This site poses a problem of mixed chemistry: greasy and aromatic side chains lie among charged and polar ones, many of them on loops. A binder has to cover the nonpolar patches without stranding a charge. The target is a nuclear transport factor 2 family protein from Burkholderiaceae, and the binder is a 72-residue helical minibinder. All structures and changes in binding here come from computation, not measurement.

Target sequence: MSENVIFVGEDYPAVRRTVEQYVRGLEAADFDMVANCFTADAFYSHGAYDPNLSTTRAEVIGRDNLLDMLKSKRRSRTWVHELQSFTVADGRCYLEGVLRETADGPLVASYVGCGSFDESGKLTRWVAYSSRPPVGAALEAS

Starting binder: SNEELFEEIKKLLKEAKYDVSTDAIAEYIKKYGKKGKELELAHAIIKYAEENGVDDVYLLMDIEDAIRKYLQ

The predicted pose of the binder on its target:
């Protein structure tokens, strides 16, 4: 993760590397890299960018099903994750950040990823939430 | 443009194999298809798609992206 990320709680390098790989894989549309972040029976859930527009979620159980879903349904996007904090406590991890249209571009949404992981640092569960407008947008308006 | 947005949405629906009538989508684009109305248009189209059986979050996200792209 970049040097600007705030790290909270336990120092758990294996899960930190796993979540970094997850983010990199998504941004590169390298879905094998994404799937390798997960245990064989992991639960994955991802919603729309704005829950006020849609409460529909993509949900799968298992690394192979996640890979199949991503390869068949997820298109490549230019949107990038700007990570802000990562927390580890008691076998759980939490990632906070924002999405931008491009690395230096406009803010798109805020997001939180909530996970559980095994001793090797692979994810057994990942549930992502997003919101729009992004957190802080009202304060940045002049 | 509004024409480009409508064609992209039709393409997305077809590629995802949904048989959803697009007449209402065309009317929403007429009503809301201008800069500054992206959220209103997204509300109308996404709600319509879901009411008509679209349950693929990646398709819904692609539609939202198209609205933002073509109404700039």
């Amino acid at each position: 993760m970049s040097e600007n990320v705030i790290f909270v709680g336990e120092d758990y390098p294996a899960v930190r590397r796993t979540v970094e790989q997850y983010v990199r894989g998504l941004e590169a549309a390298d879905f094998d890299m994404v799937a390798n972040c997960f245990t064989a029976d992991a639960f994955y859930s991802h919603g729309a960018y704005d829950p006020n527009l849609s409460t529909t979620r993509a949900e799968v159980i298992g690394r192979d099903n996640l890979l199949d879903m991503l390869k068949s349904k997820r298109r490549s996007r230019t949107w990038v994750h700007e990570l802000q904090s990562f927390t580890v406590a008691d076998g759980r991890c939490y990632l906070e950040g924002v999405l931008r249209e491009t690395a230096d571009g406009p803010l798109v949404a805020s997001y939180v990823g909530c996970g559980s992981f095994d001793e090797s640092g692979k994810l057994t569960r990942w549930v992502a939430y997003s919101s729009r407008p992004p957190v802080g947008a009202a304060l940045e308006a002049s | 443009s509004n024409e480009e947005l409508f064609e992209e949405i039709k393409k997305l629906l077809k590629e995802a194999k949904y048989d959803v009538s697009t007449d209402a989508i065309a009317e929403y684009i007429k009503k809301y298809g201008k800069k500054g109305k992206e959220l209103e248009l997204a509300h109308a189209i996404i709600k319509y798609a879901e009411e008509n059986g679209v349950d693929d979050v990646y398709l819904l996200m692609d539609i939202e992206d198209a609205i933002r792209k073509y109404l700039q």

The binder's helix 3 rests on target Leu53, while helix 4 runs across target Ala48 and Tyr49 toward several arginines. Every mutation is in the binder, and each variant is compared with the reference, the best design so far.

## Variant 1

Leu12→Ile changes a residue that grazes target Arg75, and Leu39→Lys one that packs on target Leu53. The variant's predicted grip is about the same. Lys39 still lies against Leu53 and adds a salt bridge to target Asp50, perhaps too exposed to water to pay. The starting design remains the reference.

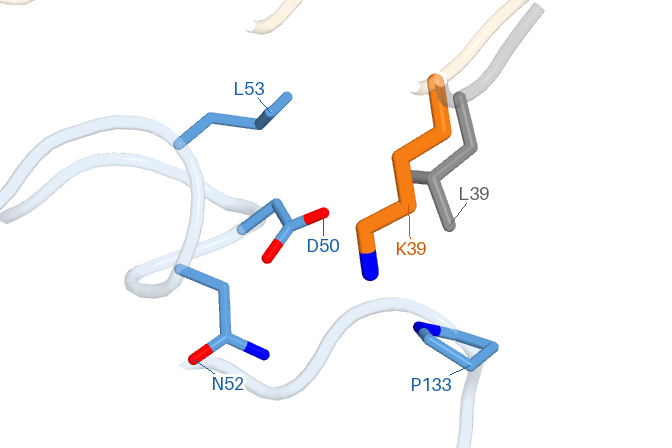
Leu39→Lys near target Asp50 and Leu53, with the old side chain gray, the new orange and target residues blue. Throughout, dashed lines are the polar contacts of just the one model drawn; the text goes by what most predictions agree on, which may be fewer bonds.

## Variant 2

Glu50→Asn replaces a hydrogen-bond partner of target Ser54 and Thr56, and Val57→Leu a residue nestled against target Gly47, Ala48 and Thr56 through Ala58. The predicted effect on binding is detrimental. Leu57 keeps the same neighbors, but the shorter Asn50 loses its hydrogen bonds, a plausible cause.

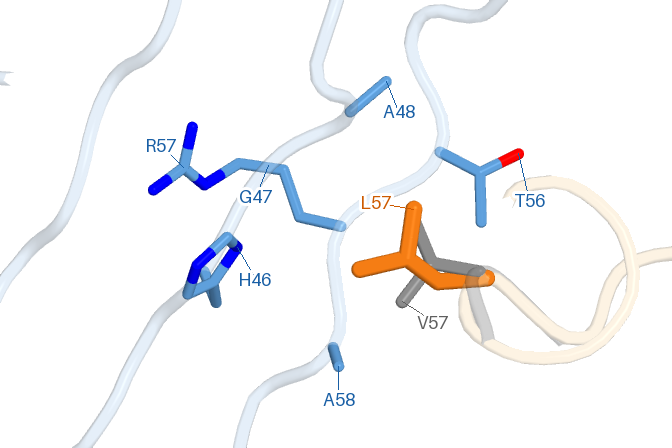
Val57→Leu among target Gly47, Ala48, Thr56 and Ala58.

## Variant 3

Glu64→Lys and Asp65→Trp replace acids paired with target Arg132 and Arg77, respectively. The computed call is a large loss, and no reliable pose emerges. Lysine may repel Arg132, or tryptophan may crowd target Trp79.

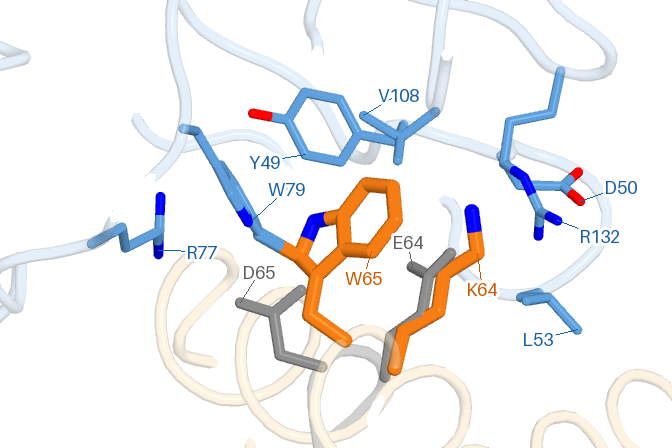
Glu64→Lys and Asp65→Trp near target Arg77, Trp79 and Arg132.

## Variant 4

His43→Lys alters a contact with target Leu53, while Asp65→Asn neutralizes the acid beside target Arg77 and Trp79. Predicted binding is higher. Lys43 still packs on Leu53, and Asn65 stays against Trp79, trading the salt bridge for a hydrogen bond to target Arg132. Either mutation could be responsible, and both enter the new reference.

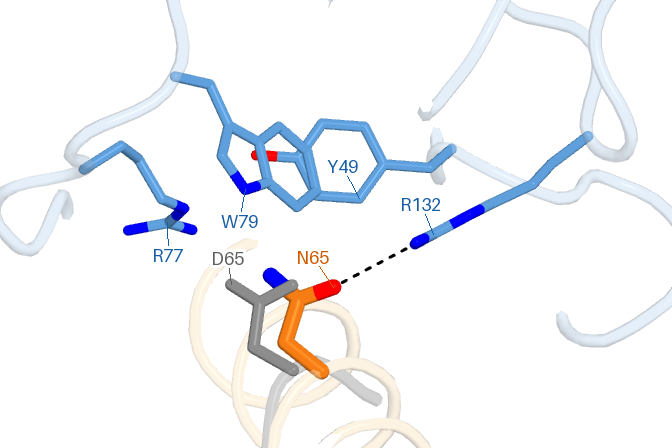
Asp65→Asn near target Arg77, Trp79 and Arg132.

## Variant 5

Leu39→Phe puts a ring beside target Leu53, and Tyr58→Phe removes a hydroxyl from the ring against target Ala58, Met69, Lys73 and Arg74. The modelled grip is no tighter or looser. Phe39 also reaches target Asn52, and Phe58 target Leu70. The hydroxyl seems dispensable, unless opposing effects cancel. Neither mutation is kept.

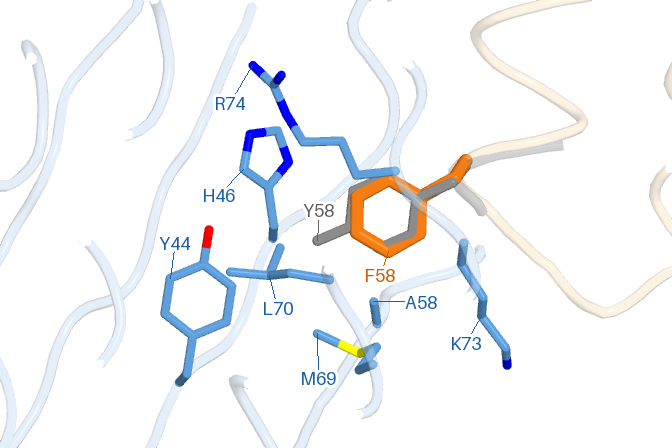
Tyr58→Phe among target Met69, Leu70, Lys73 and Arg74.

## Variant 6

Ala16→Glu and Asp55→Glu lengthen residues that only brush target Arg75 and Thr56, respectively. The computed effect is unfavorable. Glu16 finds no stable partner, Glu55 remains marginal, and binder Ala42 loses target Leu53. A shift in the binder's seating is possible, but the contacts explain little.

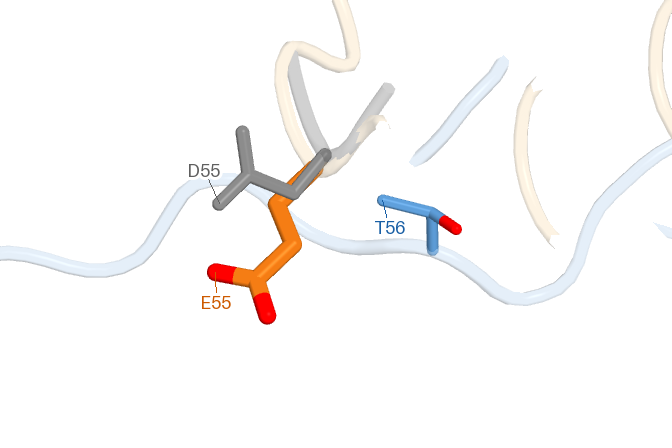
Asp55→Glu beside target Thr56.

## Variant 7

Leu12→Ile, at the fringe near target Arg75, comes with Lys43→Thr, at a contact with target Leu53. The predicted call is a heavy loss. Ile12 still just grazes Arg75, while Thr43 hardly reaches Leu53. Since Ile12 appeared harmless in variant 1, suspicion falls on threonine, which is short and, being β-branched, poorly suited to helices.

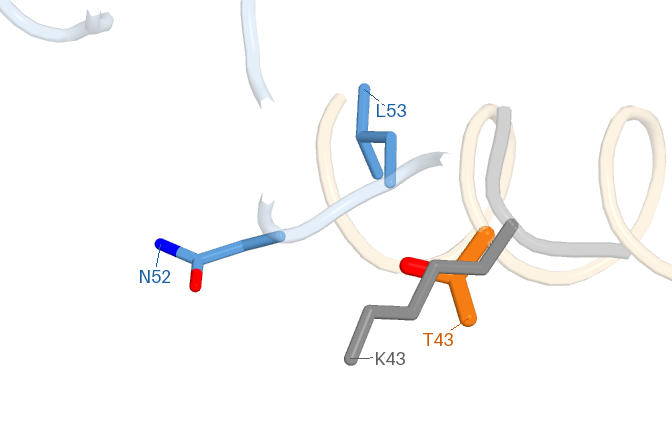
Lys43→Thr near target Asn52 and Leu53.

## Variant 8

Tyr58→Phe, against target Met69 and Lys73, is joined by Asn65→His, which replaces the hydrogen-bond partner of target Arg132. Modelled binding is lower. Phe58 preserves the ring's contacts, while His65 stays on target Trp79 but bonds to target Glu101 instead. Given variant 5, histidine is the likelier cause, perhaps through its bulk.

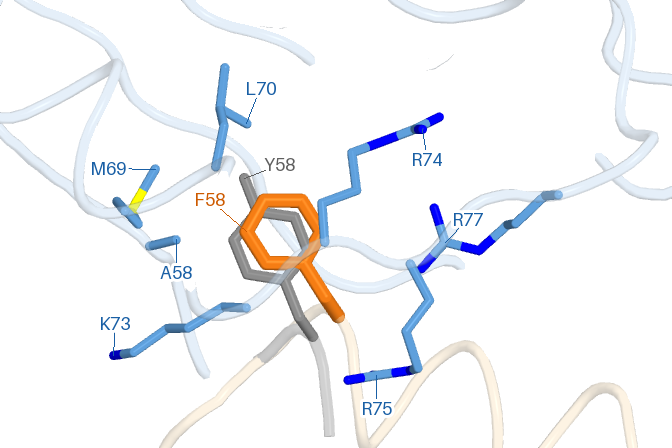
Tyr58→Phe among target Ala58, Met69, Lys73 and Arg74.

## Variant 9

Glu64→Met and Arg68→Tyr remove the reference's salt bridges to target Arg132 and Asp50, respectively. The predicted grip is looser. Met64 packs on target Ala48, Tyr49 and Leu53, and Tyr68 on Arg132, but binder Ile46 loses Leu53 and binder Asn65 its hydrogen bond. The new packing apparently cannot repay these losses.

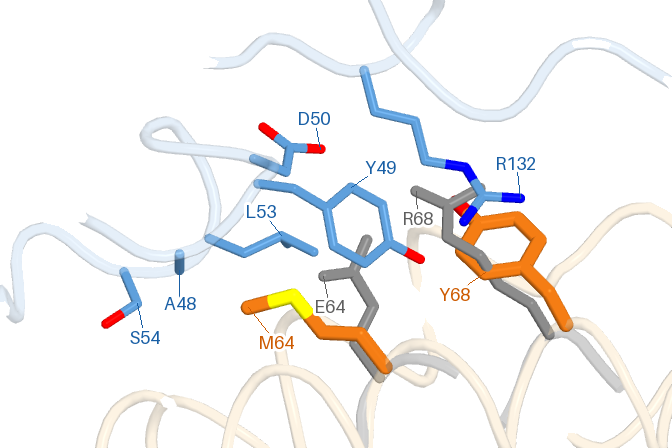
Glu64→Met and Arg68→Tyr near target Tyr49, Asp50 and Arg132.

## Variant 10

Lys43→Phe changes a contact with target Leu53, and Met61→Phe a flexible chain lying on target His46, Ala48 and Tyr49. The expected effect on binding is detrimental. Phe43 retains Leu53, but Phe61 leaves His46 and Ala48 for target Arg77 and Trp79, and binder Val57 loses target Thr56. The rigid ring may fit methionine's place poorly.

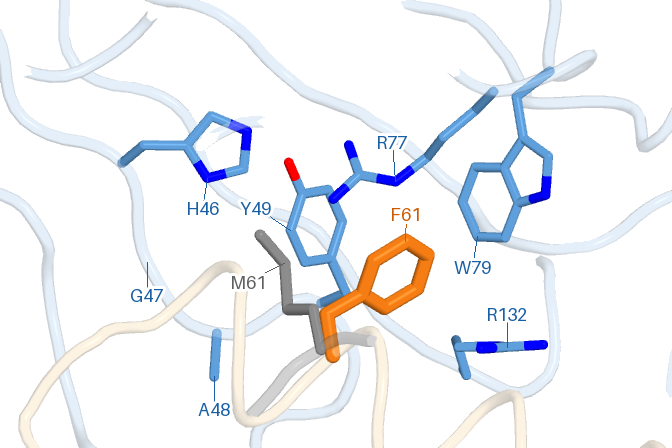
Met61→Phe among target Ala48, Tyr49, Arg77 and Trp79.

## Variant 11

Asp56→Glu extends a residue touching target Lys73. Arg68→Glu reverses a charge that pairs with target Asp50 but sits near target Arg132. The computed call is a loss. Glu56 keeps its contact, while Glu68 touches Arg132 without forming a salt bridge, and binder Glu64 loses its own. Pairing with Asp50 may matter more than relieving repulsion from Arg132.

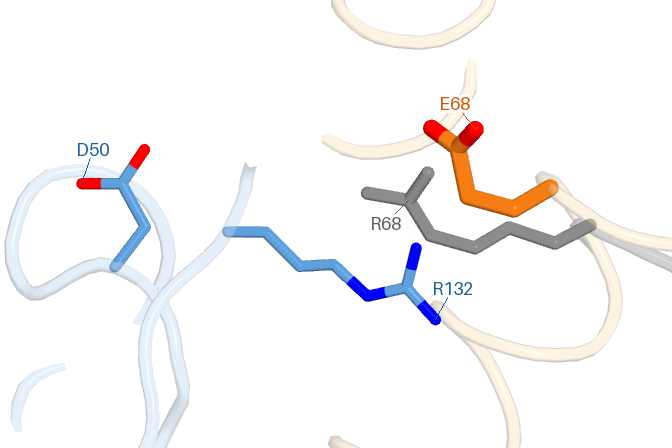
Arg68→Glu near target Asp50 and Arg132.

## Variant 12

Leu39→Phe, on target Leu53, is paired with Glu64→Ala, which trims an acid that bridges to target Arg132 but lies near target Asp50. Predicted binding is higher. Phe39 covers target Asn52 and Leu53, while Ala64 scarcely touches the target and binder Asn65 loses its hydrogen bond. Phe39 brought no gain in variant 5, so relief of crowding or repulsion near Asp50 may contribute. Both mutations enter the reference.

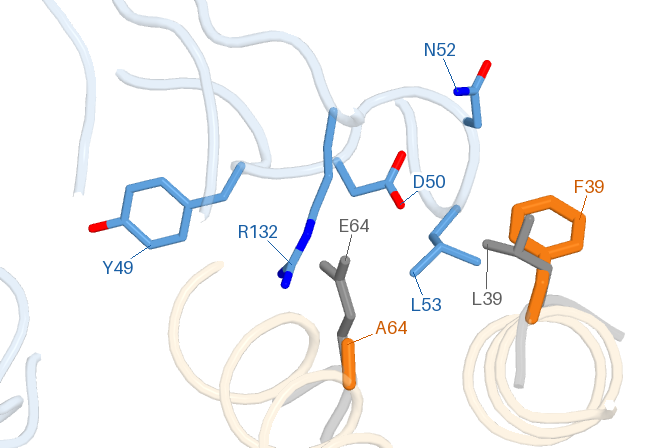
Glu64→Ala and Leu39→Phe near target Asp50, Leu53 and Arg132.

## Variant 13

Ser21→Asp alters a loop residue with no lasting target contact, and Val57→Met one now resting on target Ala48, Thr56 and Ala58. The modelled grip is tighter. Asp21 stays clear, while Met57 additionally reaches target His46, Gly47, Tyr49 and Arg57, and binder Tyr58 picks up Tyr49. The long, flexible chain probably fills this space better than valine or leucine. Both mutations carry forward.

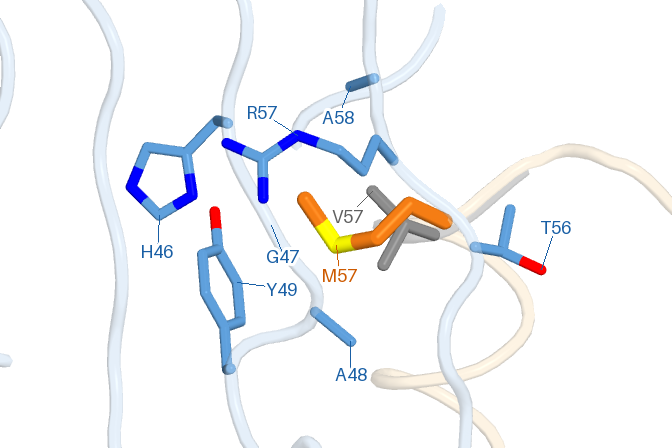
Val57→Met among target His46 through Tyr49 and Thr56 through Ala58.

## Variant 14

Glu15→Gln removes a salt bridge to target Arg75, and Asp62→Pro removes bridges to target Arg75 and Arg77. The predicted effect is severely detrimental, leaving no dependable pose. Besides the lost charges, proline lacks a backbone NH and probably disrupts helix 4.

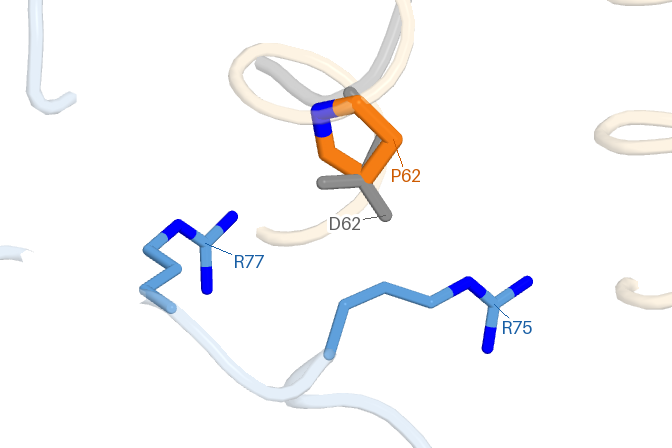
Asp62→Pro, laid onto the reference pose, near target Arg75 and Arg77.

## Variant 15

Phe39→Leu shrinks the residue covering target Asn52 and Leu53, and Arg68→Gly deletes the partner of target Asp50. The computed call is a large loss. Leu39 only skims Leu53, Gly68 makes no stable contact, and binder Glu50 loses its hydrogen bond to target Thr56. Leucine served in earlier references, so the lost salt bridge and glycine's tendency to fray helices are stronger suspects.

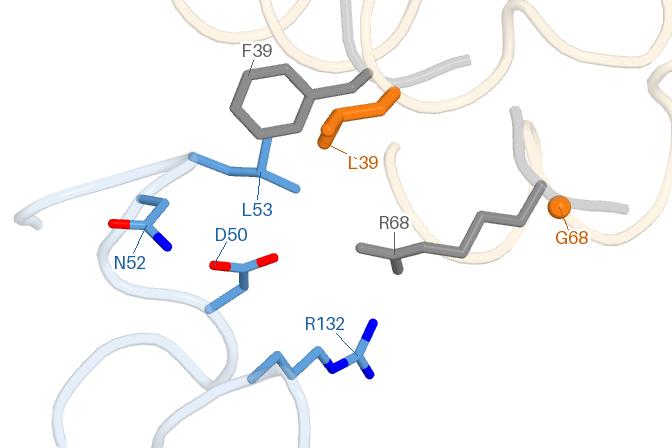
Phe39→Leu and Arg68→Gly near target Asp50, Asn52 and Leu53.

## Variant 16

Ile46→Trp enlarges a residue on target Leu53, and Met57→Gln makes the chain beside target Gly47 and Ala48 polar. Predicted binding is far lower, and the model cannot place the binder with confidence. Tryptophan may not fit, or the enclosed amide may lack hydrogen-bond partners.

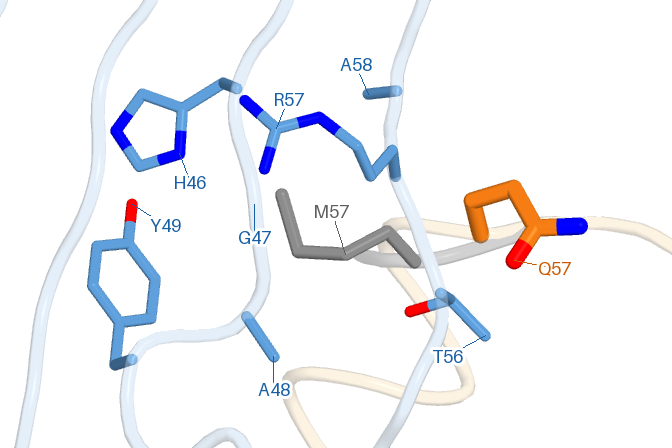
Met57→Gln among target Gly47, Ala48, Tyr49 and Ala58.

## Variant 17

Phe39→Tyr adds a hydroxyl to the ring on target Asn52 and Leu53, and Ala64→Phe enlarges a residue that just brushes Leu53. The expected grip is looser. Tyr39 hydrogen-bonds to target Asp50 and Phe64 packs on Leu53, but binder Tyr58 loses target Tyr49, and binder Met61 loses Asp50. The added bulk may prop helix 4 away.

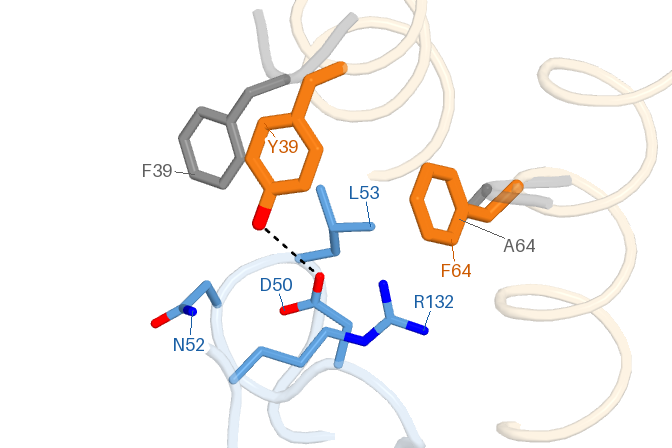
Phe39→Tyr and Ala64→Phe near target Asp50, Asn52 and Leu53.

## Variant 18

Glu15→Leu removes the salt bridge to target Arg75, while Met57→Glu puts an acid against target Gly47, Ala48 and Ala58. The computed effect is strongly unfavorable, with no convincing pose. Burying a carboxylate is probably costly, although the lost bridge may also count.

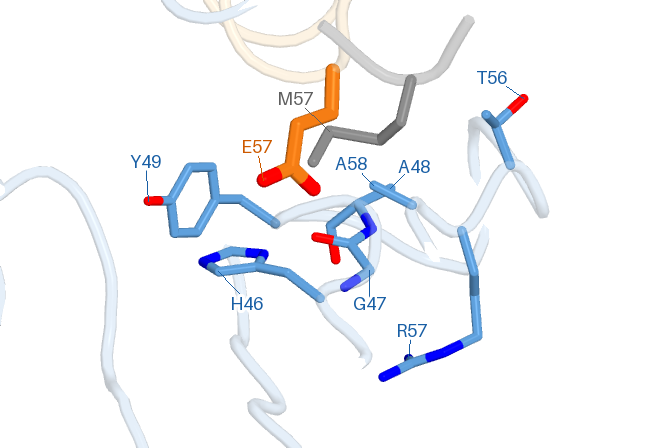
Met57→Glu among target Gly47, Ala48, Tyr49 and Ala58.

## Variant 19

Asp56→Thr changes a contact with target Lys73, and Met61→Gln a chain lying across target Ala48, Tyr49 and Asp50. The predicted call is a steep loss, and the binder's placement is uncertain. Glutamine may be too polar for this patch, or the acid may be needed near Lys73.

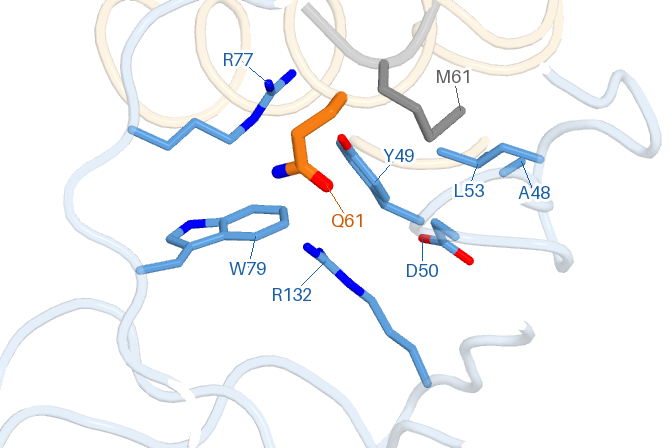
Met61→Gln, laid onto the reference pose, near target Ala48, Tyr49 and Asp50.

## What the predictions favor

Variant 13 is the best design overall, with a confidently modelled interface and predicted binding far better than the start's. It carries Ser21→Asp, Leu39→Phe, His43→Lys, Val57→Met, Glu64→Ala and Asp65→Asn.

Final binder: SNEELFEEIKKLLKEAKYDVDTDAIAEYIKKYGKKGKEFELAKAIIKYAEENGVDDMYLLMDIANAIRKYLQ

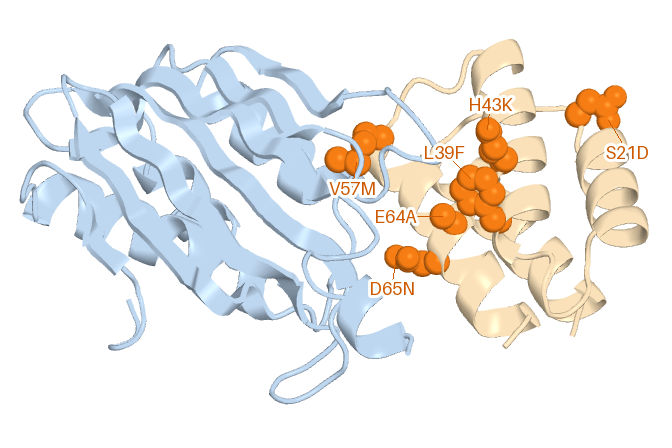
The final complex, with the target pale blue, the binder pale orange and side chains that differ from the start as orange spheres.

Because mutations came in pairs, lessons about single positions are inferences. The predictions favor flexible nonpolar chains at binder positions 57 and 61, covering target Ala48 and Tyr49, with an aromatic ring at 58 against target Met69 and Lys73. Target Leu53 is best surrounded by binder Phe39, Ala42, Ile46 and the long stem of Lys43.

Around this packing, they favor binder acids at 15 and 62 for target Arg75 and Arg77, binder Glu50 for target Ser54 and Thr56, and binder Arg68 for target Asp50. Alanine suits binder position 64, and asparagine suits 65.

The changes to avoid are polar residues at binder positions 57 and 61, bulk at 64 or 65, threonine at 43, and proline or glycine in helix 4. An extra salt bridge or hydrogen bond does not by itself promise better predicted binding, especially if the surrounding packing suffers.